# A minibinder against a cupin type-2 domain protein

An arginine stands out among the strand residues of this binding site, a positive charge beside a patch of valines and proline bordered by loops. The target is a cupin type-2 domain-containing protein from Actinomycetota, possibly one domain of it, and the binder was a 63-residue helical minibinder.

Target sequence: MQSWNLSEIQTPGGSRSPVVLRSDPGARAVLIVLEPGQALGDHQVKEGALVSVVDGAVRVESGGETIEGTAGCFFSFEADERRSIKSESGARLLMVFSPWPGEGHYRGERPSP

Starting binder: MRYSPNLTDEQLKQFVRELLEENAPEGSTFTDKDVENGARIIKQQGGTDDVLQLIVDVAFNQI

The predicted pose of the binder on its target:
């Protein structure tokens, strides 16, 4: 069993500070911190995505809809669903992608050392 | 260039630059800030496959 306190995880700082929590066949879990004014601009991924606001506030846009959310908000995106996530005040987000990786996520070979 | 925990800061930045160049989606670009961010992530979390995949995905907004 692995466990984390999502509110206490240290991030590297700087642009969209990510931490990999888990990455297995079937699912990837990532904590990402948006500093004030940072965003994940309009994009899509090959996986279904579940996004929890752990702390702070976001504005989420998808398919012409806009939803603002704070801690406790939870978003579900389908594979290839375009969205953007912006935080003017900063936010801490848990993201879970499944299945991992989705077909076509990488252009060629997966990145490795 | 291959990752090693013994790289200098400048060598680590060069490694990240090559990683992003090799994995850039068609028509995509990245900045020196993306390279610096990737190096910082590796110093904090190590240079494992999962971390390198995360660096690429963050730089190219695939997350």
């Amino acid at each position: 069993m692995q466990s984390w306190n999502l509110s206490e995880i240290q991030t590297p700082g700087g642009s969209r500070s990510p931490v990999v929590l888990r990455s297995d066949p079937g699912a990837r879990a990532v904590l990402i911190v948006l500093e004030p004014g940072q965003a994940l601009g309009d994009h899509q991924v090959k996986e279904g995505a579940l996004v929890s606001v752990v702390d702070g506030a976001v504005r989420v846009e998808s398919g012409g809809e806009t939803i603002e959310g704070t801690a406790g908000c939870f978003f579900s995106f389908e594979a290839d669903e375009r969205r953007s996530i912006k935080s003017e005040s900063g936010a801490r987000l848990l993201m879970v992608f499944s299945p991992w990786p989705g077909e076509g996520h990488y252009r060629g070979e997966r990145p490795s050392p | 260039m291959r990752y090693s925990p013994n790289l200098t800061d400048e060598q680590l930045k060069q490694f990240v630059r090559e990683l992003l160049e090799e994995n850039a989606p068609e028509g995509s670009t990245f900045t020196d800030k993306d390279v610096e961010n990737g190096a910082r992530i590796i110093k904090q979390q190590g240079g494992t496959d999962d971390v390198l995949q995360l660096i690429v995905d963050v730089a190219f907004n695939q997350i």

At the start, binder helix 3 lay across the strands, with its Asp57 paired to that arginine, target Arg28. Helix 2 met the target's N-terminal stretch. All structures and binding changes here were computed by modelling each variant, and none was measured. Each trial was compared with the parent, the best design up to that point.

## Trial 1: Gln45Lys + Gly47Tyr + Leu54Phe

If Gln45Lys + Gly47Tyr + Leu54Phe were made, binding would probably be severely compromised. No reliable complex emerged, and the parent stayed. Binder Gln45, in helix 2, had hydrogen-bonded to the backbone of target Pro18 and Val20, while loop residue Gly47 grazed target Pro113. Leu54, in helix 3, had rested on target Pro18, Val19, Val20 and Val30. Crowding by the larger side chains was plausible, but no single mutation could be blamed.

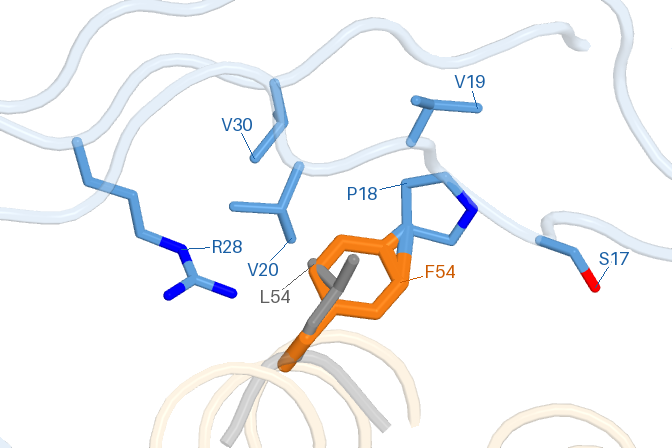
Leu54Phe near target Pro18, Val19, Val20 and Val30, with the old side chain gray, the new one orange and target residues blue. Dashes in these pictures mark polar contacts in a single prediction; the text follows the consensus of the predictions, so the two can differ.

## Trial 2: Gln62Asp

Following Gln62Asp, the modelled complex showed essentially unchanged binding, and the parent was kept. In the binder's tail, Gln62 had only brushed target Val45 and His105. Aspartate lay against His105 and hydrogen-bonded to it, but binder Ala24 lost its backbone hydrogen bond to target Arg107. Gain and loss may have cancelled.

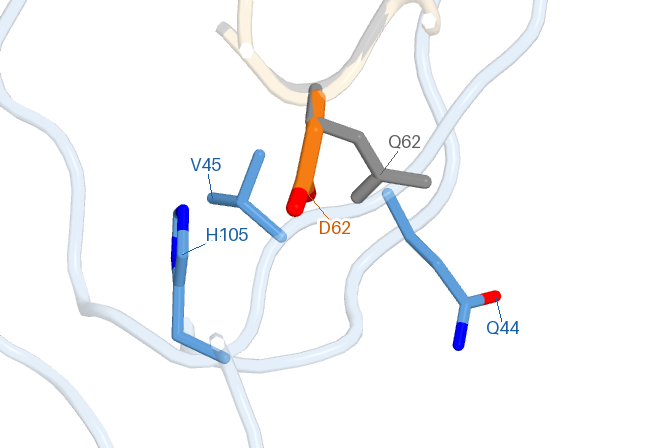
Gln62Asp beside target Gln44, Val45 and His105.

## Trial 3: Val58Ile

For Val58Ile, the predicted call was enhanced binding, and this became the parent. Binder Val58, in helix 3, had touched target Arg16 and Pro18. Isoleucine kept the backbone hydrogen bond to Arg16 but packed only against Pro18. Its extra carbon may have fitted the proline ring better, though the contacts alone did not explain the gain.

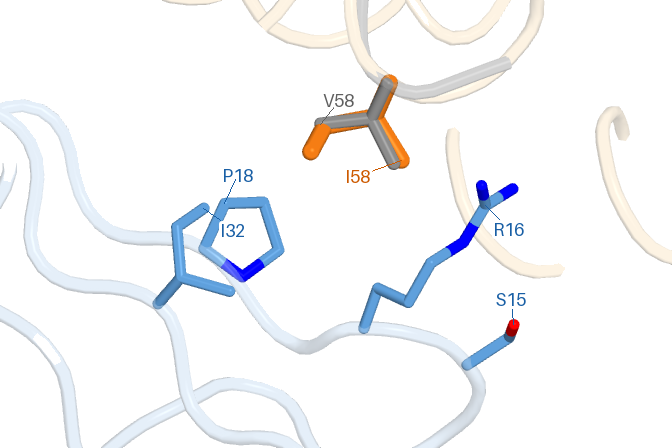
Val58Ile among target Ser15, Arg16, Pro18 and Ile32.

## Trial 4: Ile63Trp

Put simply, Ile63Trp was predicted to make the binder stick far less tightly. It gave no trustworthy placement and was dropped. The binder's terminal Ile63 had nestled against target Val30 and Phe97, with a backbone hydrogen bond to His43. Tryptophan is also hydrophobic, but its rigid double ring was probably too large for that space.

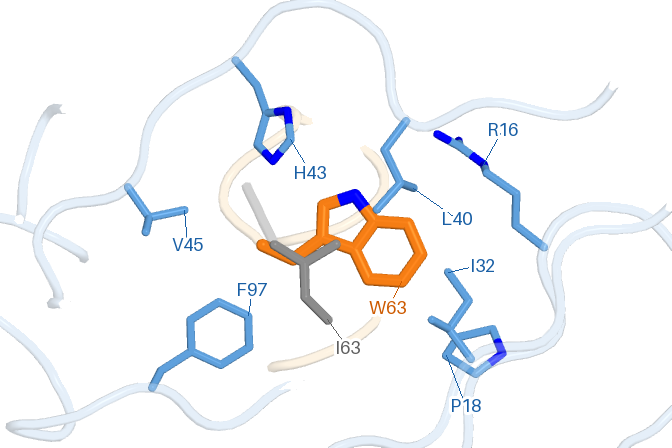
Ile63Trp among target Ile32, Leu40, His43 and Phe97.

## Trial 5: Asn61Trp

Asn61Trp was expected to weaken binding greatly, and was discarded. The model could not settle on a complex. Asn61, in the binder's tail, had hydrogen-bonded to the backbone of target Gly41 and leaned on His43. A small amide can approach a loop backbone closely, whereas an indole probably could not reproduce that geometry.

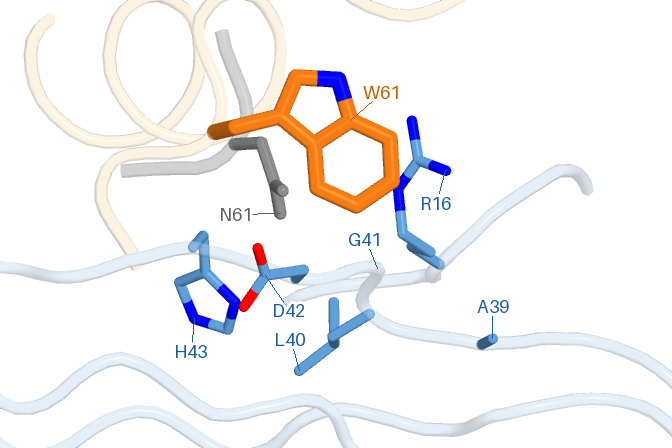
Asn61Trp beside target Gly41, Asp42 and His43.

## Trial 6: Ala24His + Asp34Gly + Arg40Asp

The complex bearing Ala24His + Asp34Gly + Arg40Asp was likely far looser than the parent's, which was retained. No dependable binding mode remained. Binder loop residue Ala24 had made a backbone hydrogen bond to target Arg107. In helix 2, Asp34 had skimmed target Arg16, and Arg40 had covered target Pro12. Glycine can destabilize a helix, and aspartate lacks arginine's reach, but these effects were not separated.

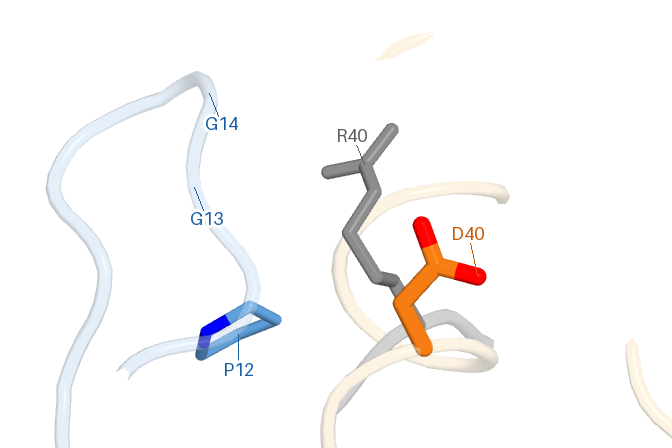
Arg40Asp near target Pro12, Gly13 and Gly14.

## Trial 7: Gln44Leu

If Gln44Leu were made, binding would probably be greatly improved, and the mutation was carried forward. Binder Gln44, in helix 2, had hydrogen-bonded to the backbone of target Gln10 while lying against Thr11 and Pro12. Leucine gave up the bond and kept the packing. Elsewhere, binder Ile63 gained contact with target Ile32, and binder Gln45 lost its bond to target Pro18. The threonine methyl and proline ring apparently suited a nonpolar partner, enough to outweigh the lost hydrogen bonds.

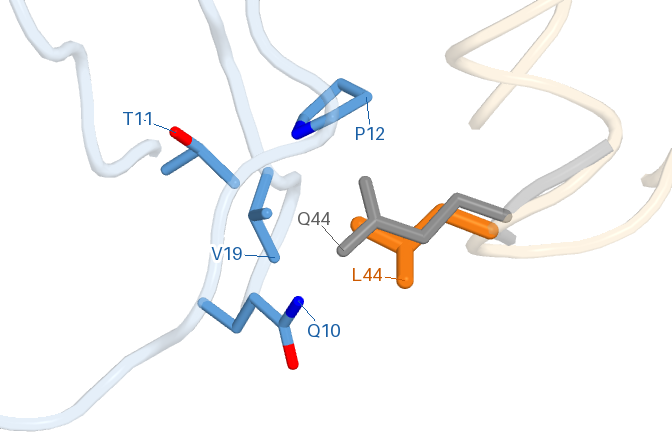
Gln44Leu against target Gln10, Thr11, Pro12 and Val19.

## Trial 8: Arg2Tyr + Ala24Met + Ile63Leu

Following Arg2Tyr + Ala24Met + Ile63Leu, the modelled complex showed impaired binding, so the parent stood. Near the binder's N-terminus, Tyr2 just reached target Pro113, where arginine had made no lasting contact. Met24 lost the backbone bond to target Arg107. Leu63 kept target His43 and Phe97 but let go of Val30 and Ile32, and binder Arg40 left target Pro12. A poorer fit at position 63 may have contributed, although leucine was not tested alone.

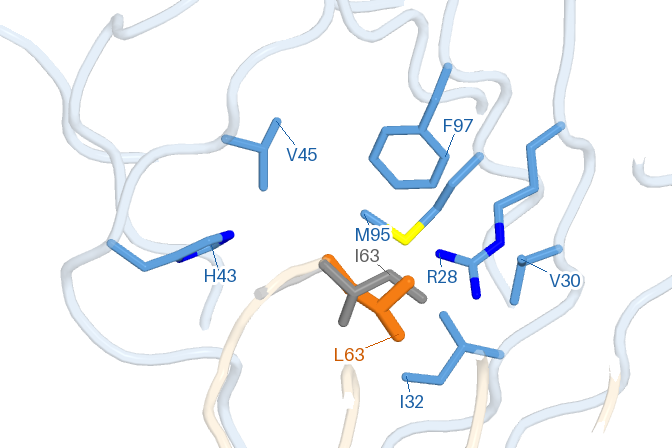
Ile63Leu among target Val30, Ile32, His43 and Phe97.

## Trial 9: Arg40Tyr + Asp50Val + Asp57His

For Arg40Tyr + Asp50Val + Asp57His, the predicted call was sharply reduced binding. The variant had no credible docking and was set aside. Binder Arg40 had contacted target Pro12, and Asp50, in helix 3, target Val20 and Ser23. Binder Asp57 had formed the Arg28 salt bridge and hydrogen-bonded to target His105 and Tyr106. Histidine cannot supply that negative charge, making it a likely but unproven culprit.

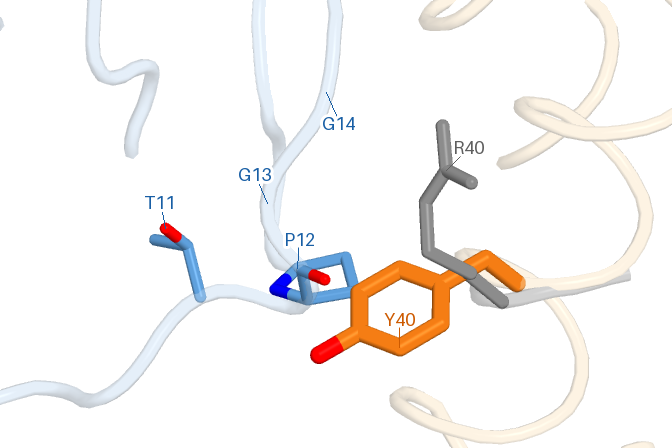
Arg40Tyr near target Thr11, Pro12 and Gly13, with the variant laid onto the parent's pose.

## Trial 10: Leu7Phe

Put simply, Leu7Phe was predicted to leave the binder sticking about as before, and it was not adopted. Neither side chain at this binder loop position touched the target consistently. Binder Gln53 and Gln62 lost hydrogen bonds to the backbone of target Pro111 and His105, respectively, suggesting that those bonds counted for little.

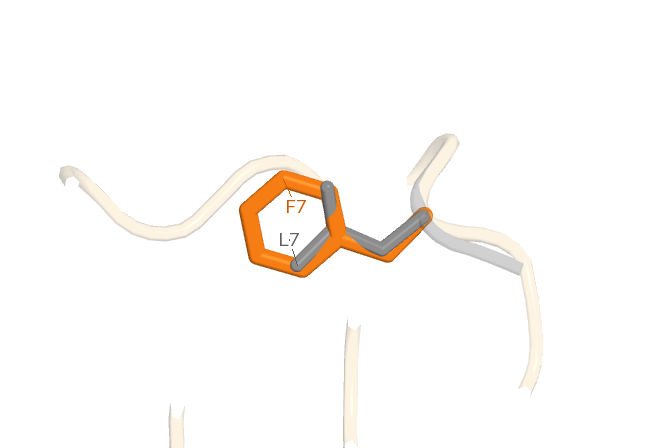
Leu7Phe, with no target residue close enough to be drawn.

## Trial 11: Asp57Ser

Asp57Ser was expected to weaken binding drastically. The model found no convincing complex, and aspartate stayed. This mutation isolated the binder carboxylate that had linked target Arg28, His105 and Tyr106. Serine can hydrogen-bond but is shorter and neutral. Together with the earlier histidine variant, the result suggested that polarity was not enough and that the site needed a well-placed negative charge.

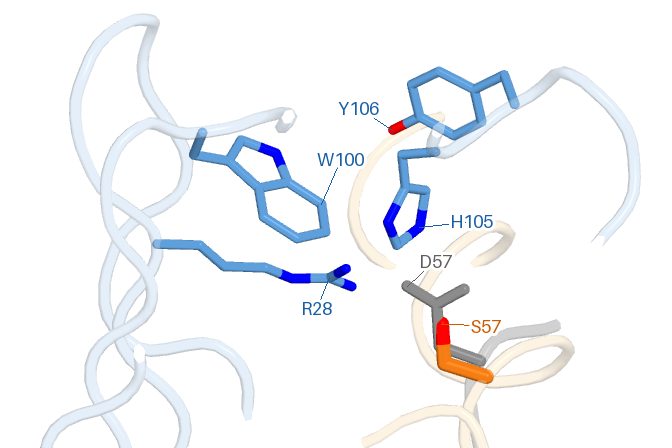
Asp57Ser facing target Arg28, Trp100, His105 and Tyr106.

## Trial 12: Asp49Tyr

The complex bearing Asp49Tyr was likely much looser than the parent's, and the mutation was rejected. Binder Asp49, in helix 3, had sat against target Ser112 and Pro113. With tyrosine, the binder shifted, and the ring only glanced off target Tyr106, Arg107 and Glu109. Binder Asp50 lost target Val20, while binder Gln53 lost its contact with Arg110 and its bond to Pro111. The ring probably could not be accommodated beside the target's tail.

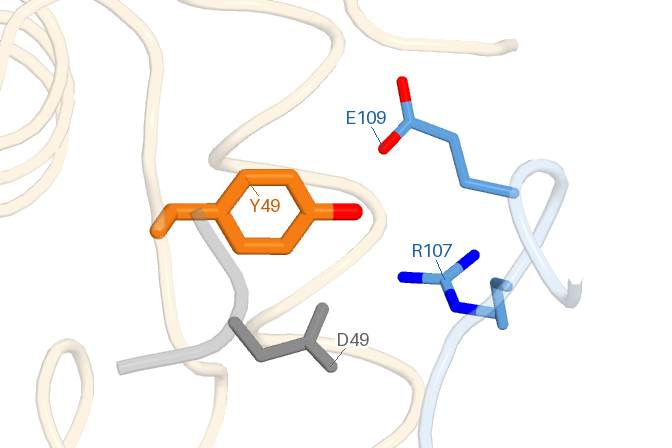
Asp49Tyr near target Arg107 and Glu109, with the old binder laid onto the new pose.

## Trial 13: Asp49Thr + Asp50Ala + Ile55Val

If Asp49Thr + Asp50Ala + Ile55Val were made, binding would probably be improved, and all three helix 3 mutations entered the parent. Thr49 touched target Pro111, Ser112 and Pro113 only lightly. Ala50 kept target Val20 but not Ser23, and position 55 remained without a persistent target contact.

Binder Asn37 gained a hydrogen bond to the backbone of target Ser15, and Ile58 now leaned on target Arg16. Binder Gln53 lost its contact with target Arg110 and its bond to Pro111. Removing charges beside nonpolar surface may have helped, but the credit belonged to the set.

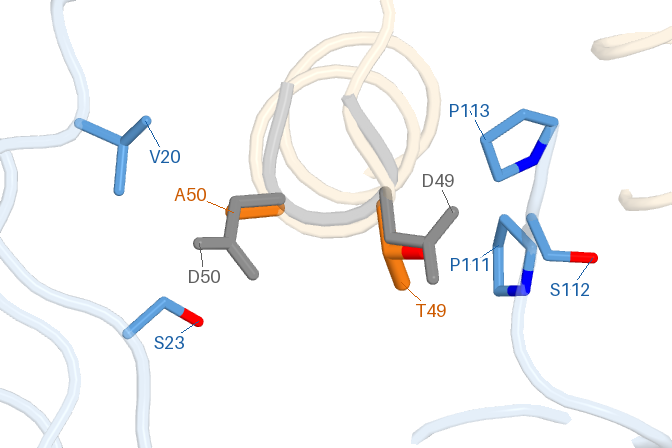
Asp50Ala and Asp49Thr near target Val20, Ser23, Ser112 and Pro113.

## Trial 14: Leu54Val

Following Leu54Val, the modelled binding was severely impaired, with no reliable arrangement of the chains, and leucine was retained. Binder Leu54 had spanned target Pro18, Val19, Val20 and Val30. Valine is shorter and less suited to helices, so it probably left this patch poorly covered. The larger phenylalanine had also fared badly, though alongside other mutations, consistent with a need for leucine's particular shape.

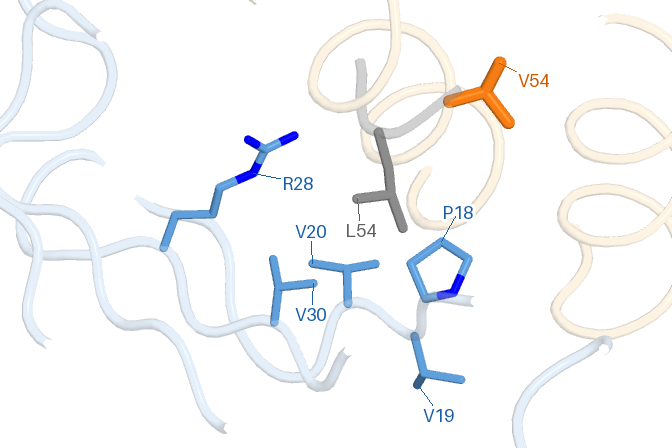
Leu54Val near target Pro18, Val19, Val20 and Val30, with the variant laid onto the parent's pose.

## Trial 15: Gln45Tyr

For Gln45Tyr, the predicted call was greatly reduced binding, so glutamine stayed. Binder Gln45 had touched target Val19 and hydrogen-bonded to the Val20 backbone. Tyrosine bonded to the Ser17 backbone instead and lay along Ser17, Pro18 and Val19. Binder Thr49 gained target Ser112, but Asn37, Leu44 and Ala50 lost target Ser15, Thr11 and Val20, respectively. The ring seemed to make its contacts at its neighbours' expense.

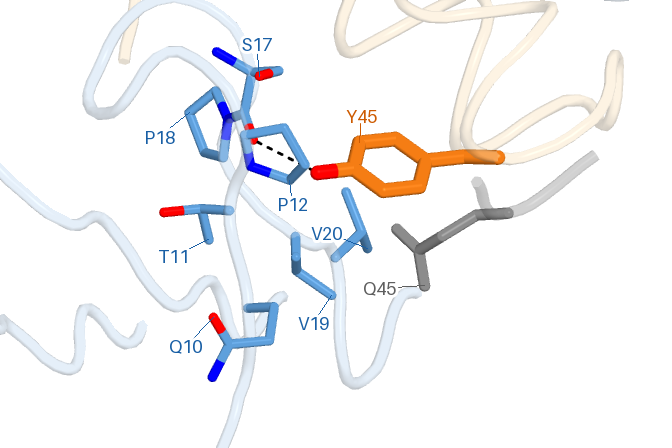
Gln45Tyr along target Ser17, Pro18, Val19 and Val20.

## Trial 16: Ala50Pro

Put simply, Ala50Pro was predicted to make the binder stick about as tightly as before, and the parent was kept. Proline preserved alanine's contact with target Val20 and added Ser23. Its position early in helix 3, where proline is often tolerated, may explain why it did no evident harm.

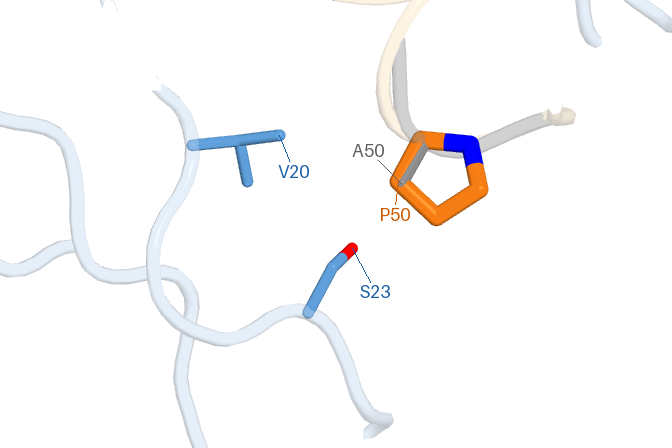
Ala50Pro beside target Val20 and Ser23.

## The final design

The best design came from trial 13 and carried Gln44Leu + Asp49Thr + Asp50Ala + Ile55Val + Val58Ile. It was predicted to bind far better than the starting binder, through a confidently modelled interface.

Final binder: MRYSPNLTDEQLKQFVRELLEENAPEGSTFTDKDVENGARIIKLQGGTTAVLQLVVDIAFNQI

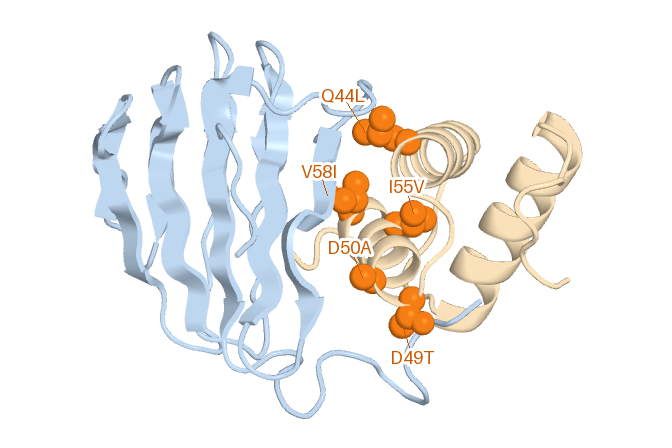
The final complex, with the target pale blue, the binder pale orange and side chains that differ from the start as orange spheres.

## What the target wants from a binder

The predictions favored an aspartate at binder position 57, facing target Arg28, His105 and Tyr106, with well-fitted aliphatic side chains nearby. These were Leu54 on the Pro18–Val20 strand and Val30, Ile58 on Pro18, and Ile63 against Val30, Ile32, Leu40 and Phe97. The largest predicted gain came from binder Leu44 against target Thr11 and Pro12.

Amides were favored where the target offered backbone partners, with binder Gln45 at Val20 and Asn61 at Gly41. Small, neutral residues suited binder positions 49 and 50, though they were introduced together with Val55. Positions 7 and 62 tolerated the substitutions tried.

The predictions argued against removing the charge at binder position 57, shortening Leu54, or placing large aromatic rings at 45, 49, 61 or 63.